Q: A methionine sits in a loop between two helical stretches of the target, a YCII-related domain-containing protein from Actinomycetota. How does this 94-residue minibinder meet the surface around it?

Target: MKYMLIMRATQEAAEASQEMDFEEIINAMGAYNESLMDAGVLLAGEGLADAEEGFVVDFDAETPIVTDGPYGETHELFNGFWILEVASKEEAAQWASRAPLGPGSKLEVRRVTDECDFADFADNEYVQKEEGWREEQAARAEGKGAGGKG

Starting binder: SEEERIREEVRRLRREVIELLDYVEERGISLEKKAEELGMKVRSAYLIAYGRRVANNYYDHVKTSGRFDKERYESWIRTLRKKLRFLREAVRSQ

Predicted starting complex, target first:
């Protein structure tokens, strides 16, 4: 089963972490990522740049509207993520609990959908194609997993 | 072996860091003045909680026979030693 671990922090907690020793943060995150890789559960993981560098595409209007900056109604910022392949929800929770995060940070843990969620449409050409794409992406990620992302 | 000596050093440093963090917390010693001198404007409670998390994260990797990487483990040792110096200096400044 695949789970996405979504790092969230209040603006204040995110700013506090920027006032920390950055080498310590890099090394702690690296150690955690190596533990995930050694256990064979890490499919993907990335940190995100400051939300002010991003933008939002809003689909409420007939023509989508692009607005620079973060999503304005969010109480906690999305700072990065992991995707894990694990045996159970309990295993996902155990890994999430080991993340090297400080007070004010949270991990939102969500199950990633798979082909079982689309069983009623198993004959659909694109449902079948997406299964093939996910298998190909998983194979490429496994080939890259030994190097990790720094 | 060199690998075993390096793994043991991580375990030893983790133990010393945790003991000193426990001492700081129990005695109510503020880390904020020393942190500010180093450009870290962070509350003592955050530094204590995060310091424990990091030290235990390194220990968990080493304990589970994680893949040995000498340069990586030596970087963790440098980080733990830096933390110990910080904590010892904060204690002396009280």
């Amino acid at each position: 089963m695949k789970y996405m671990l979504i790092m969230r922090a209040t603006q204040e907690a995110a700013e506090a972490s920027q006032e920390m020793d950055f080498e310590e943060i890099i090394n702690a995150m690296g150690a955690y990522n190596e533990s995930l890789m050694d256990a064979g559960v890490l499919l993907a993981g990335e940190g995100l740049a400051d939300a002010e560098e991003g933008f939002v595409v809003d689909f409420d209007a007939e023509t989508p509207i692009v607005t620079d900056g973060p999503y304005g109604e969010t109480h906690e910022l999305f700072n990065g993520f992991w995707i894990l392949e694990v045996a159970s929800k309990e295993e996902a929770a155990q890994w999430a609990s080991r993340a090297p995060l400080g007070p004010g940070s949270k991990l939102e843990v969500r199950r990633v959908t798979d082909e079982c969620d689309f069983a009623d449409f198993a004959d659909n050409e694109y449902v079948q194609k997406e299964e093939g794409w996910r298998e190909e992406q998983a194979a490429r990620a496994e080939g890259k997993g030994a190097g990790g992302k720094g | 072996s060199e690998e075993e000596r390096i793994r043991e050093e991580v375990r030893r440093l983790r133990r010393e860091v945790i003991e000193l963090l426990d001492y700081v917390e129990e005695r109510g010693i503020s880390l904020e003045k020393k942190a500010e001198e180093l450009g870290m404007k962070v509350r003592s409670a955050y530094l204590i909680a995060y310091g424990r998390r990091v030290a235990n994260n390194y220990y968990d990797h080493v304990k589970t026979s994680g893949r040995f990487d000498k340069e990586r483990y030596e970087s963790w040792i440098r980080t733990l030693r830096k933390k110990l110096r910080f904590l010892r200096e904060a204690v002396r400044s009280q």

A: That is target M20, which lies against binder helix 3 and the loop before it. Binder helices 3 and 4 also follow a target helix where A28 and A31 sit among acidic residues. All structures and outcomes here are computed predictions, with nothing measured in an assay. Each mutant is compared with the reference, the best design so far.

Q: What does A49L/R72G do to the starting binder?

A: Predicted affinity decreases. In the reference, binder A49 rests against target P103, and binder R72 forms a salt bridge with target E34. The mutant cannot be placed reliably. Leucine may crowd the proline, while glycine removes a charge and may loosen helix 4, but their effects cannot be separated.

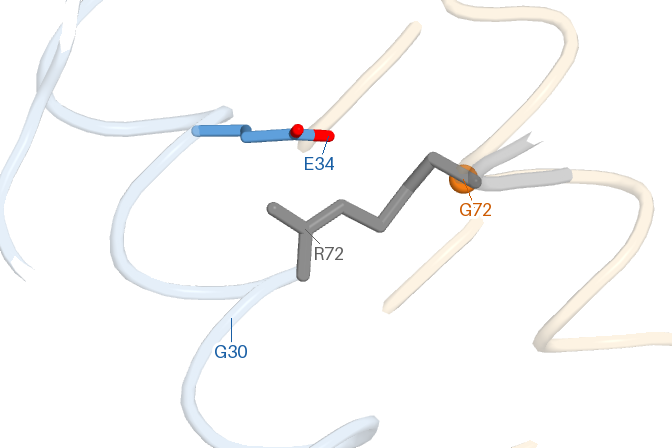
R72G overlaid on the reference pose near target G30 and E34, with the old side chain gray, the new residue orange and target residues blue. Here and below, any dashes link polar atoms that lie close in one sampled model; a bond that most other predictions lack is treated as absent in the text.

Q: And R53P?

A: The modelled interaction gets weaker. Binder R53 hydrogen-bonds to the backbone of target S97 and lies along A99 and P100. Proline cannot donate that bond and probably distorts helix 3, though the mutant's position is uncertain.

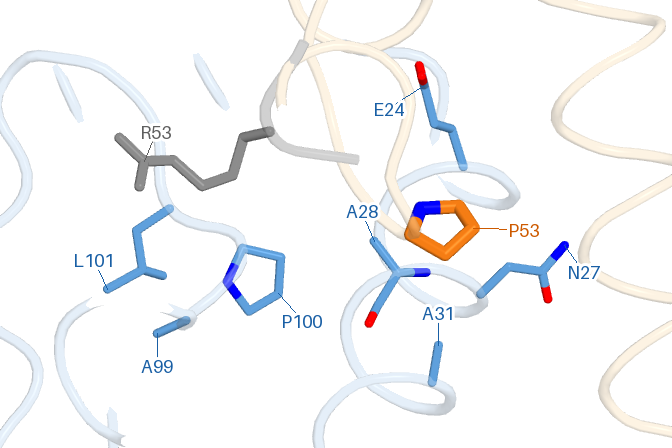
R53P overlaid on the reference pose, with target residues including A99, P100 and L101.

Q: How does G66P fare?

A: The modelled interface improves, and this mutant becomes the reference. Binder G66, in a loop, has no lasting target contact, and proline only grazes target D38. Further away, binder T79 gains contact with target E23, and binder K82 forms a salt bridge to it. Proline may help by stiffening the loop between helices 3 and 4.

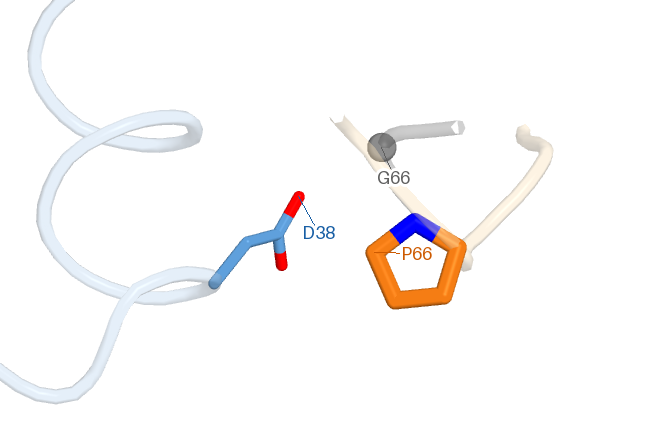
G66P beside target D38.

Q: With that proline in place, what about W76T?

A: Predicted affinity decreases sharply. Binder W76, on helix 4, covers target N27 and A31, and with threonine no dependable arrangement emerges. A small polar side chain may be a poor substitute for the nonpolar surface at this position.

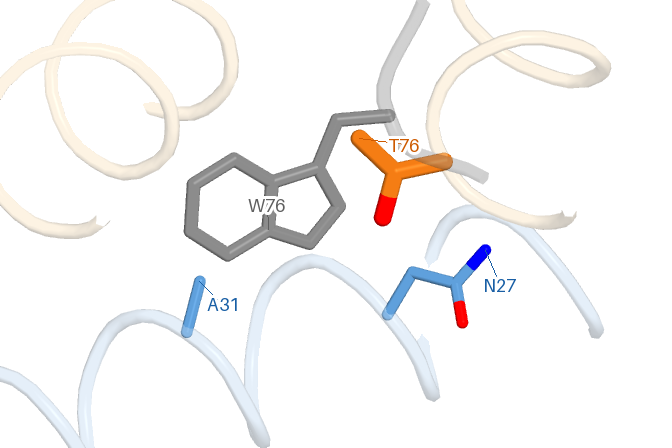
W76T with target N27 and A31.

Q: What comes of A45L/R72P?

A: The pair is computed to be highly unfavorable, and the binder's placement becomes unclear. In the reference, binder A45 just brushes target P103, and binder R72 pairs with target E34. Proline removes that charge and may disrupt helix 4, but the bulkier leucine on helix 3 could also contribute.

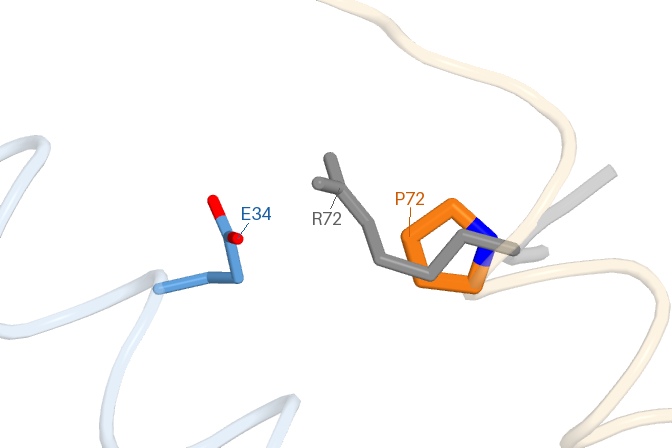
R72P superimposed on the reference pose beside target E34.

Q: What happens with V54T?

A: The modelled interface deteriorates severely. Binder V54, on helix 3, nestles against target E24 and A28, whereas the mutant has no trustworthy contacts to compare. Threonine is nearly the same shape as valine but trades a methyl for a hydroxyl, so the likely cost is burying a polar group without a partner.

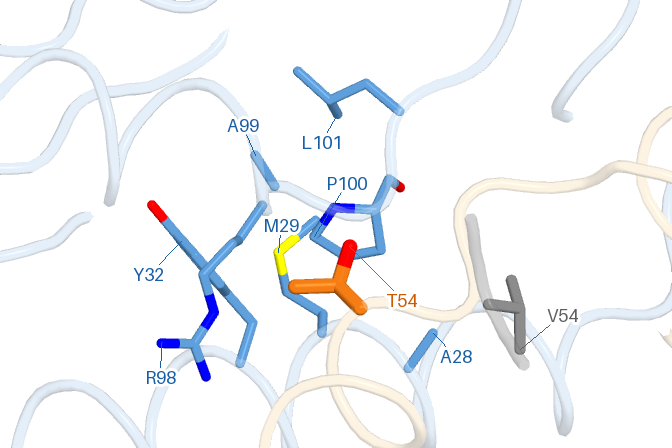
V54T superimposed on the reference pose, with target residues including A28, M29, Y32 and P100.

Q: And M40H/K82Y?

A: The modelled interaction gets much weaker, leaving the geometry of the complex in doubt. Binder M40 reaches from its loop to target E19 and M20, while binder K82, on helix 4, forms salt bridges with target D21 and E23. Tyrosine cannot balance those acids, and histidine is more polar than methionine. Either change could be responsible.

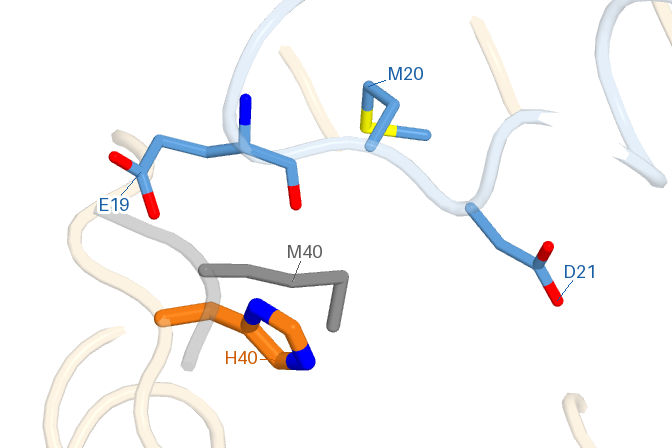
M40H near target E19, M20 and D21.

Q: What does Y58F/T79I do?

A: Predicted affinity increases, and both mutations are carried forward. Binder F58 keeps the tyrosine's contacts with target N27, A28 and A31. Binder I79 keeps the threonine's contacts with target E23 and E24 and also leans on N27. Both changes remove a hydroxyl, which may make this patch easier to bury, though neither earns the credit alone.

Elsewhere, binder H61, W76 and the K41 backbone gain hydrogen bonds to target E34, N27 and E19, respectively. Binder M40 leaves target E19 and M20, and binder S75 loses a backbone hydrogen bond to target N27.

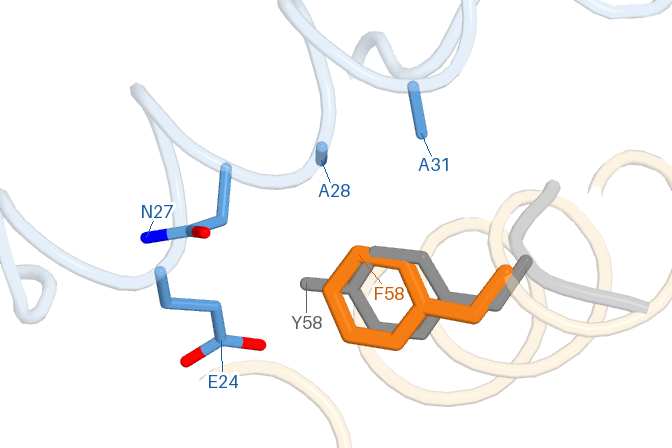
Y58F with target E24, N27, A28 and A31.

Q: How about D60P?

A: It is computed to be strongly unfavorable. Binder D60 lies against target R98 in a salt bridge, and the mutant settles into no reliable position. Proline removes the charge and probably disturbs the backbone of helix 3 as well.

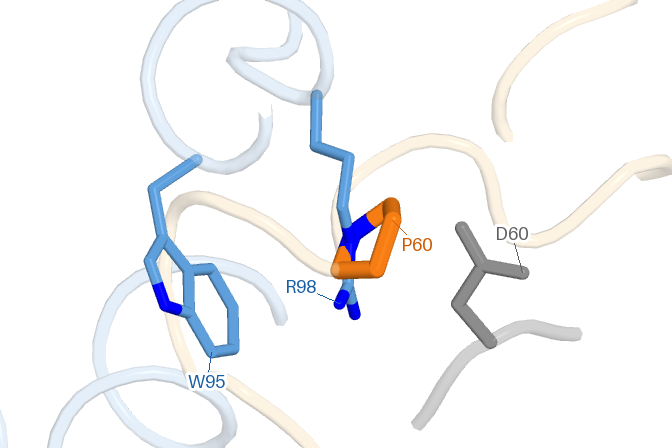
D60P overlaid on the reference pose near target W95 and R98.

Q: What is the result of W76I?

A: The modelled interaction gets stronger, making this the reference. Binder W76 hydrogen-bonds to target N27 and covers N27 and A31, yet isoleucine makes no persistent target contact, so local contacts do not explain the gain. Elsewhere, binder M40 returns to target M20 and binder H61 hydrogen-bonds to target S35, although binder K41 loses its bond and binder D69 nears the like charge of target E34.

Isoleucine and threonine both branch near the backbone, so their contrast here may reflect a preference for nonpolar character. However, the two mutants start from different references.

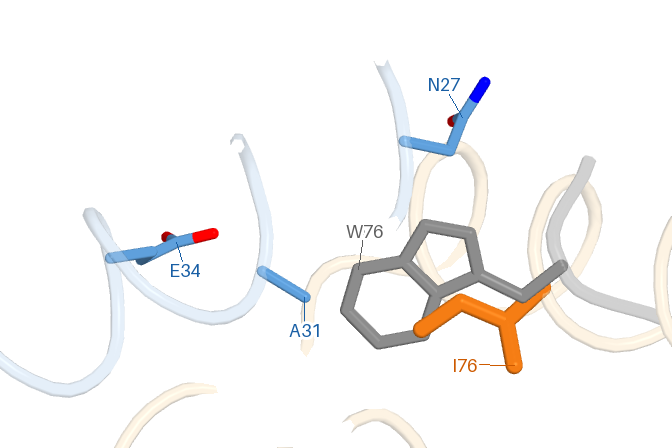
W76I with target N27, A31 and E34.

Q: What about Y46L/Y50H/V54Y/P66D?

A: Predicted affinity decreases steeply, and the mutant cannot be positioned with confidence. In the reference, binder Y46 contacts target A16, M20, G102 and P103, and binder Y50 spans target M20, E24, I25 and L101. Binder V54 meets target E24 and A28, and binder P66 rests on target D38.

The smaller residues may leave gaps around the methionine, tyrosine may overfill position 54, and aspartate may repel target D38. No single cause is isolated.

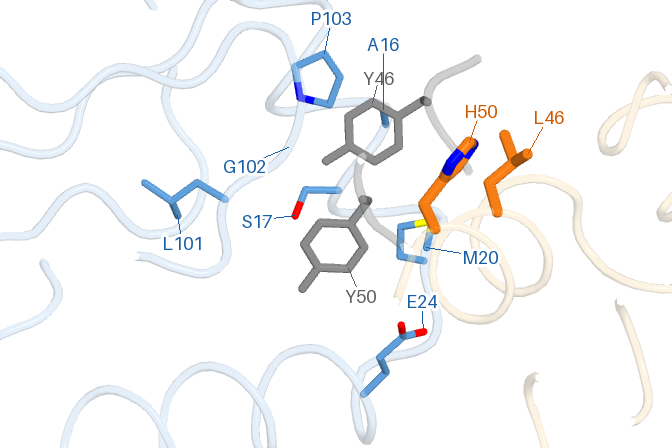
Y50H and Y46L overlaid on the reference pose, with target residues including A16, M20, L101 and P103.

Q: And Y50V alone?

A: The modelled interface deteriorates. Valine still touches target M20 but loses the tyrosine's contacts with E24, I25 and L101. Binder Y46 also slips off target G102, while binder R53 gains a hydrogen bond to the backbone of target S97. Valine seems too short to bridge the target's two loops as the ring does.

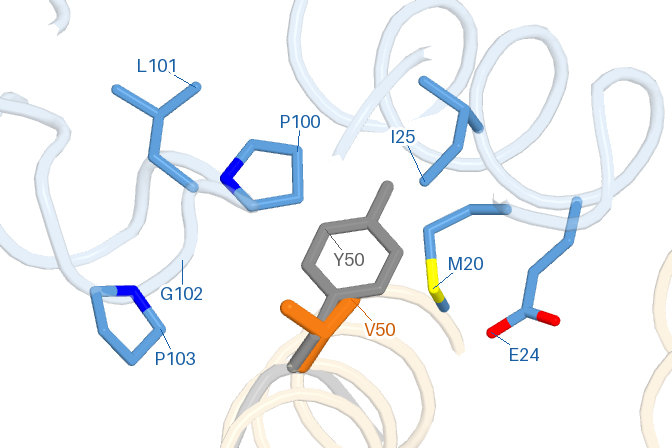
Y50V among target M20, E24, I25 and P100 to P103.

Q: How does R43K/N57V/H61A/I76W compare?

A: The combination is computed to be favorable and becomes the reference. On helix 3, binder V57 gives up the asparagine's hydrogen bond to the backbone of target A28, keeps contact with P100 and fits against A28 and A31. Binder A61 still touches target A31 but lacks the histidine's contact with E34 and its hydrogen bonds to S35 and the A31 backbone. Restored binder W76 again covers target N27 and A31 and bonds to N27. Binder K43 skims target E12, where arginine has no regular contact.

Binder K41 also regains its bond to target E19, binder Y50 replaces R53 against target P100, and binder M40 leaves target M20. Small nonpolar residues plausibly suit the target's alanines, but the individual contributions are unknown.

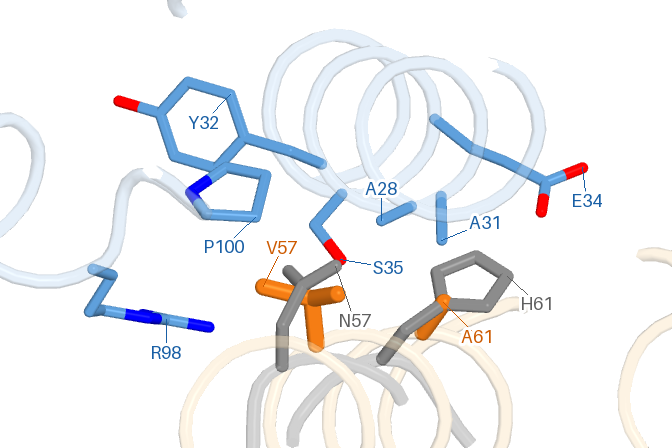
N57V and H61A, with target residues including A28, A31, S35 and P100.

Q: What does F58Y/P66H/R72L/I79Y give?

A: The modelled interaction gets far weaker. Binder Y58 keeps the ring contacts and adds a hydrogen bond to the backbone of target A28. Binder H66 stays against target D38 and adds a backbone hydrogen bond, and binder L72 presses on target E34, which arginine by now only grazes. Binder Y79 keeps target N27 but loses E23 and E24.

Binder V57 gains target Y32, while binder K41, Y50 and A61 lose their links to target E19, P100 and A31, respectively. These mixed changes do not clearly explain so large a drop, but added hydrogen bonds evidently do not guarantee a better design.

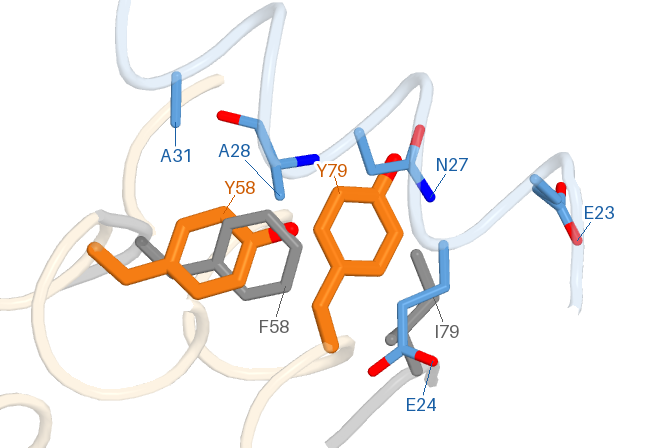
F58Y and I79Y with target E23, E24, N27, A28 and A31.

Q: And Y46F/K83S?

A: Predicted affinity is essentially unchanged, so the reference stays. Binder F46 keeps the tyrosine's contacts with target A16, M20, G102 and P103, suggesting that the ring matters more than the hydroxyl. Binder S83, on helix 4, hardly reaches target E24, the lysine's salt-bridge partner, and binder Y50 loses target E24 and I25, with no evident net cost.

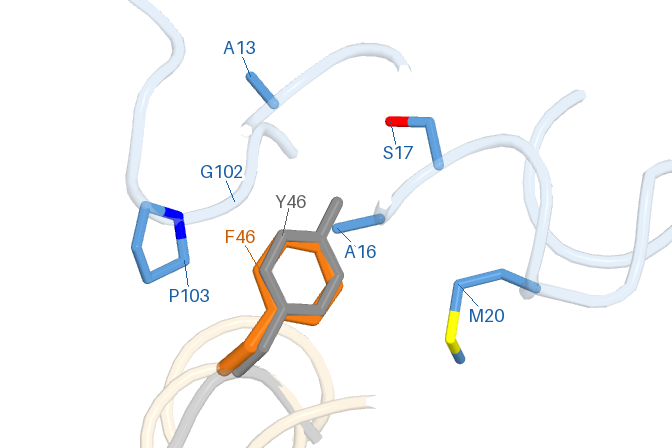
Y46F, with target residues including A16, M20, G102 and P103.

Q: What about T64N/R67Y?

A: The modelled interface holds about level, and neither mutation is kept. At the end of helix 3, binder position 64 trades glancing contact with target S35 and D38 for equally faint contact with R98. Binder Y67, in the loop, only brushes target D38, so the arginine's salt bridge there appears dispensable.

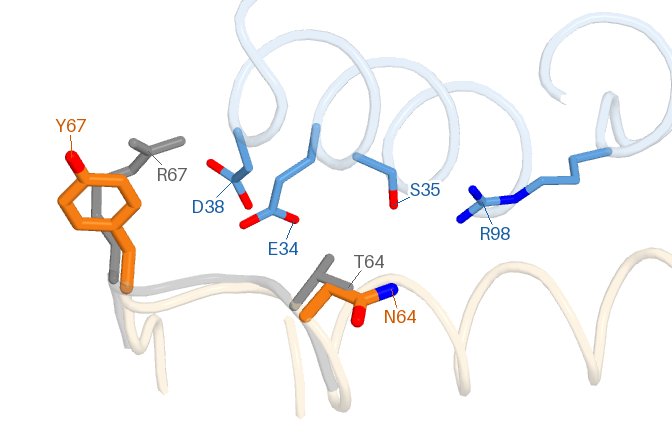
R67Y and T64N with target E34, S35, D38 and R98.

Q: Which design ranks best overall?

A: The one carrying R43K/N57V/Y58F/H61A/G66P/T79I, with tryptophan back at position 76. Its predicted affinity is far higher than the starting binder's, and its interface is modelled with confidence.

Final binder: SEEERIREEVRRLRREVIELLDYVEERGISLEKKAEELGMKVKSAYLIAYGRRVANVFYDAVKTSPRFDKERYESWIRILRKKLRFLREAVRSQ

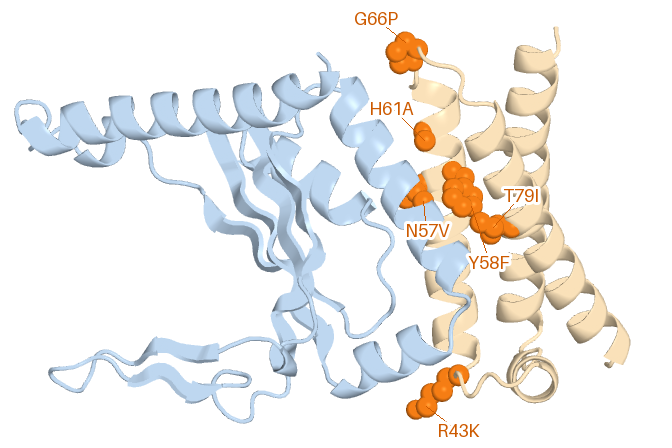
The whole final complex, with the target pale blue, the binder pale orange and side chains that differ from the start as orange spheres.

Q: So what does this target want from a binder?

A: The predictions favor a largely nonpolar face on helix 3. Aromatic rings at binder positions 46 and 50 bridge target M20 and the loop from P100 to P103. Compact binder V54, V57 and A61, together with F58, cover the patch around target A28 and A31. On helix 4, the predictions favor tryptophan or isoleucine at 76 and isoleucine at 79, with proline at 66 in the connecting loop. The choices at 57, 58, 61 and 79 are supported only in combination.

Around the rim, binder R78, K82 and K83 meet target E23, D21 and E24, and binder D60 meets target R98, although the salt bridges from binder 67 and 83 seem optional. The predictions argue against proline within the contacting helices, a polar residue at 54 and possibly a bulky one, threonine at 76, and a short side chain at 50.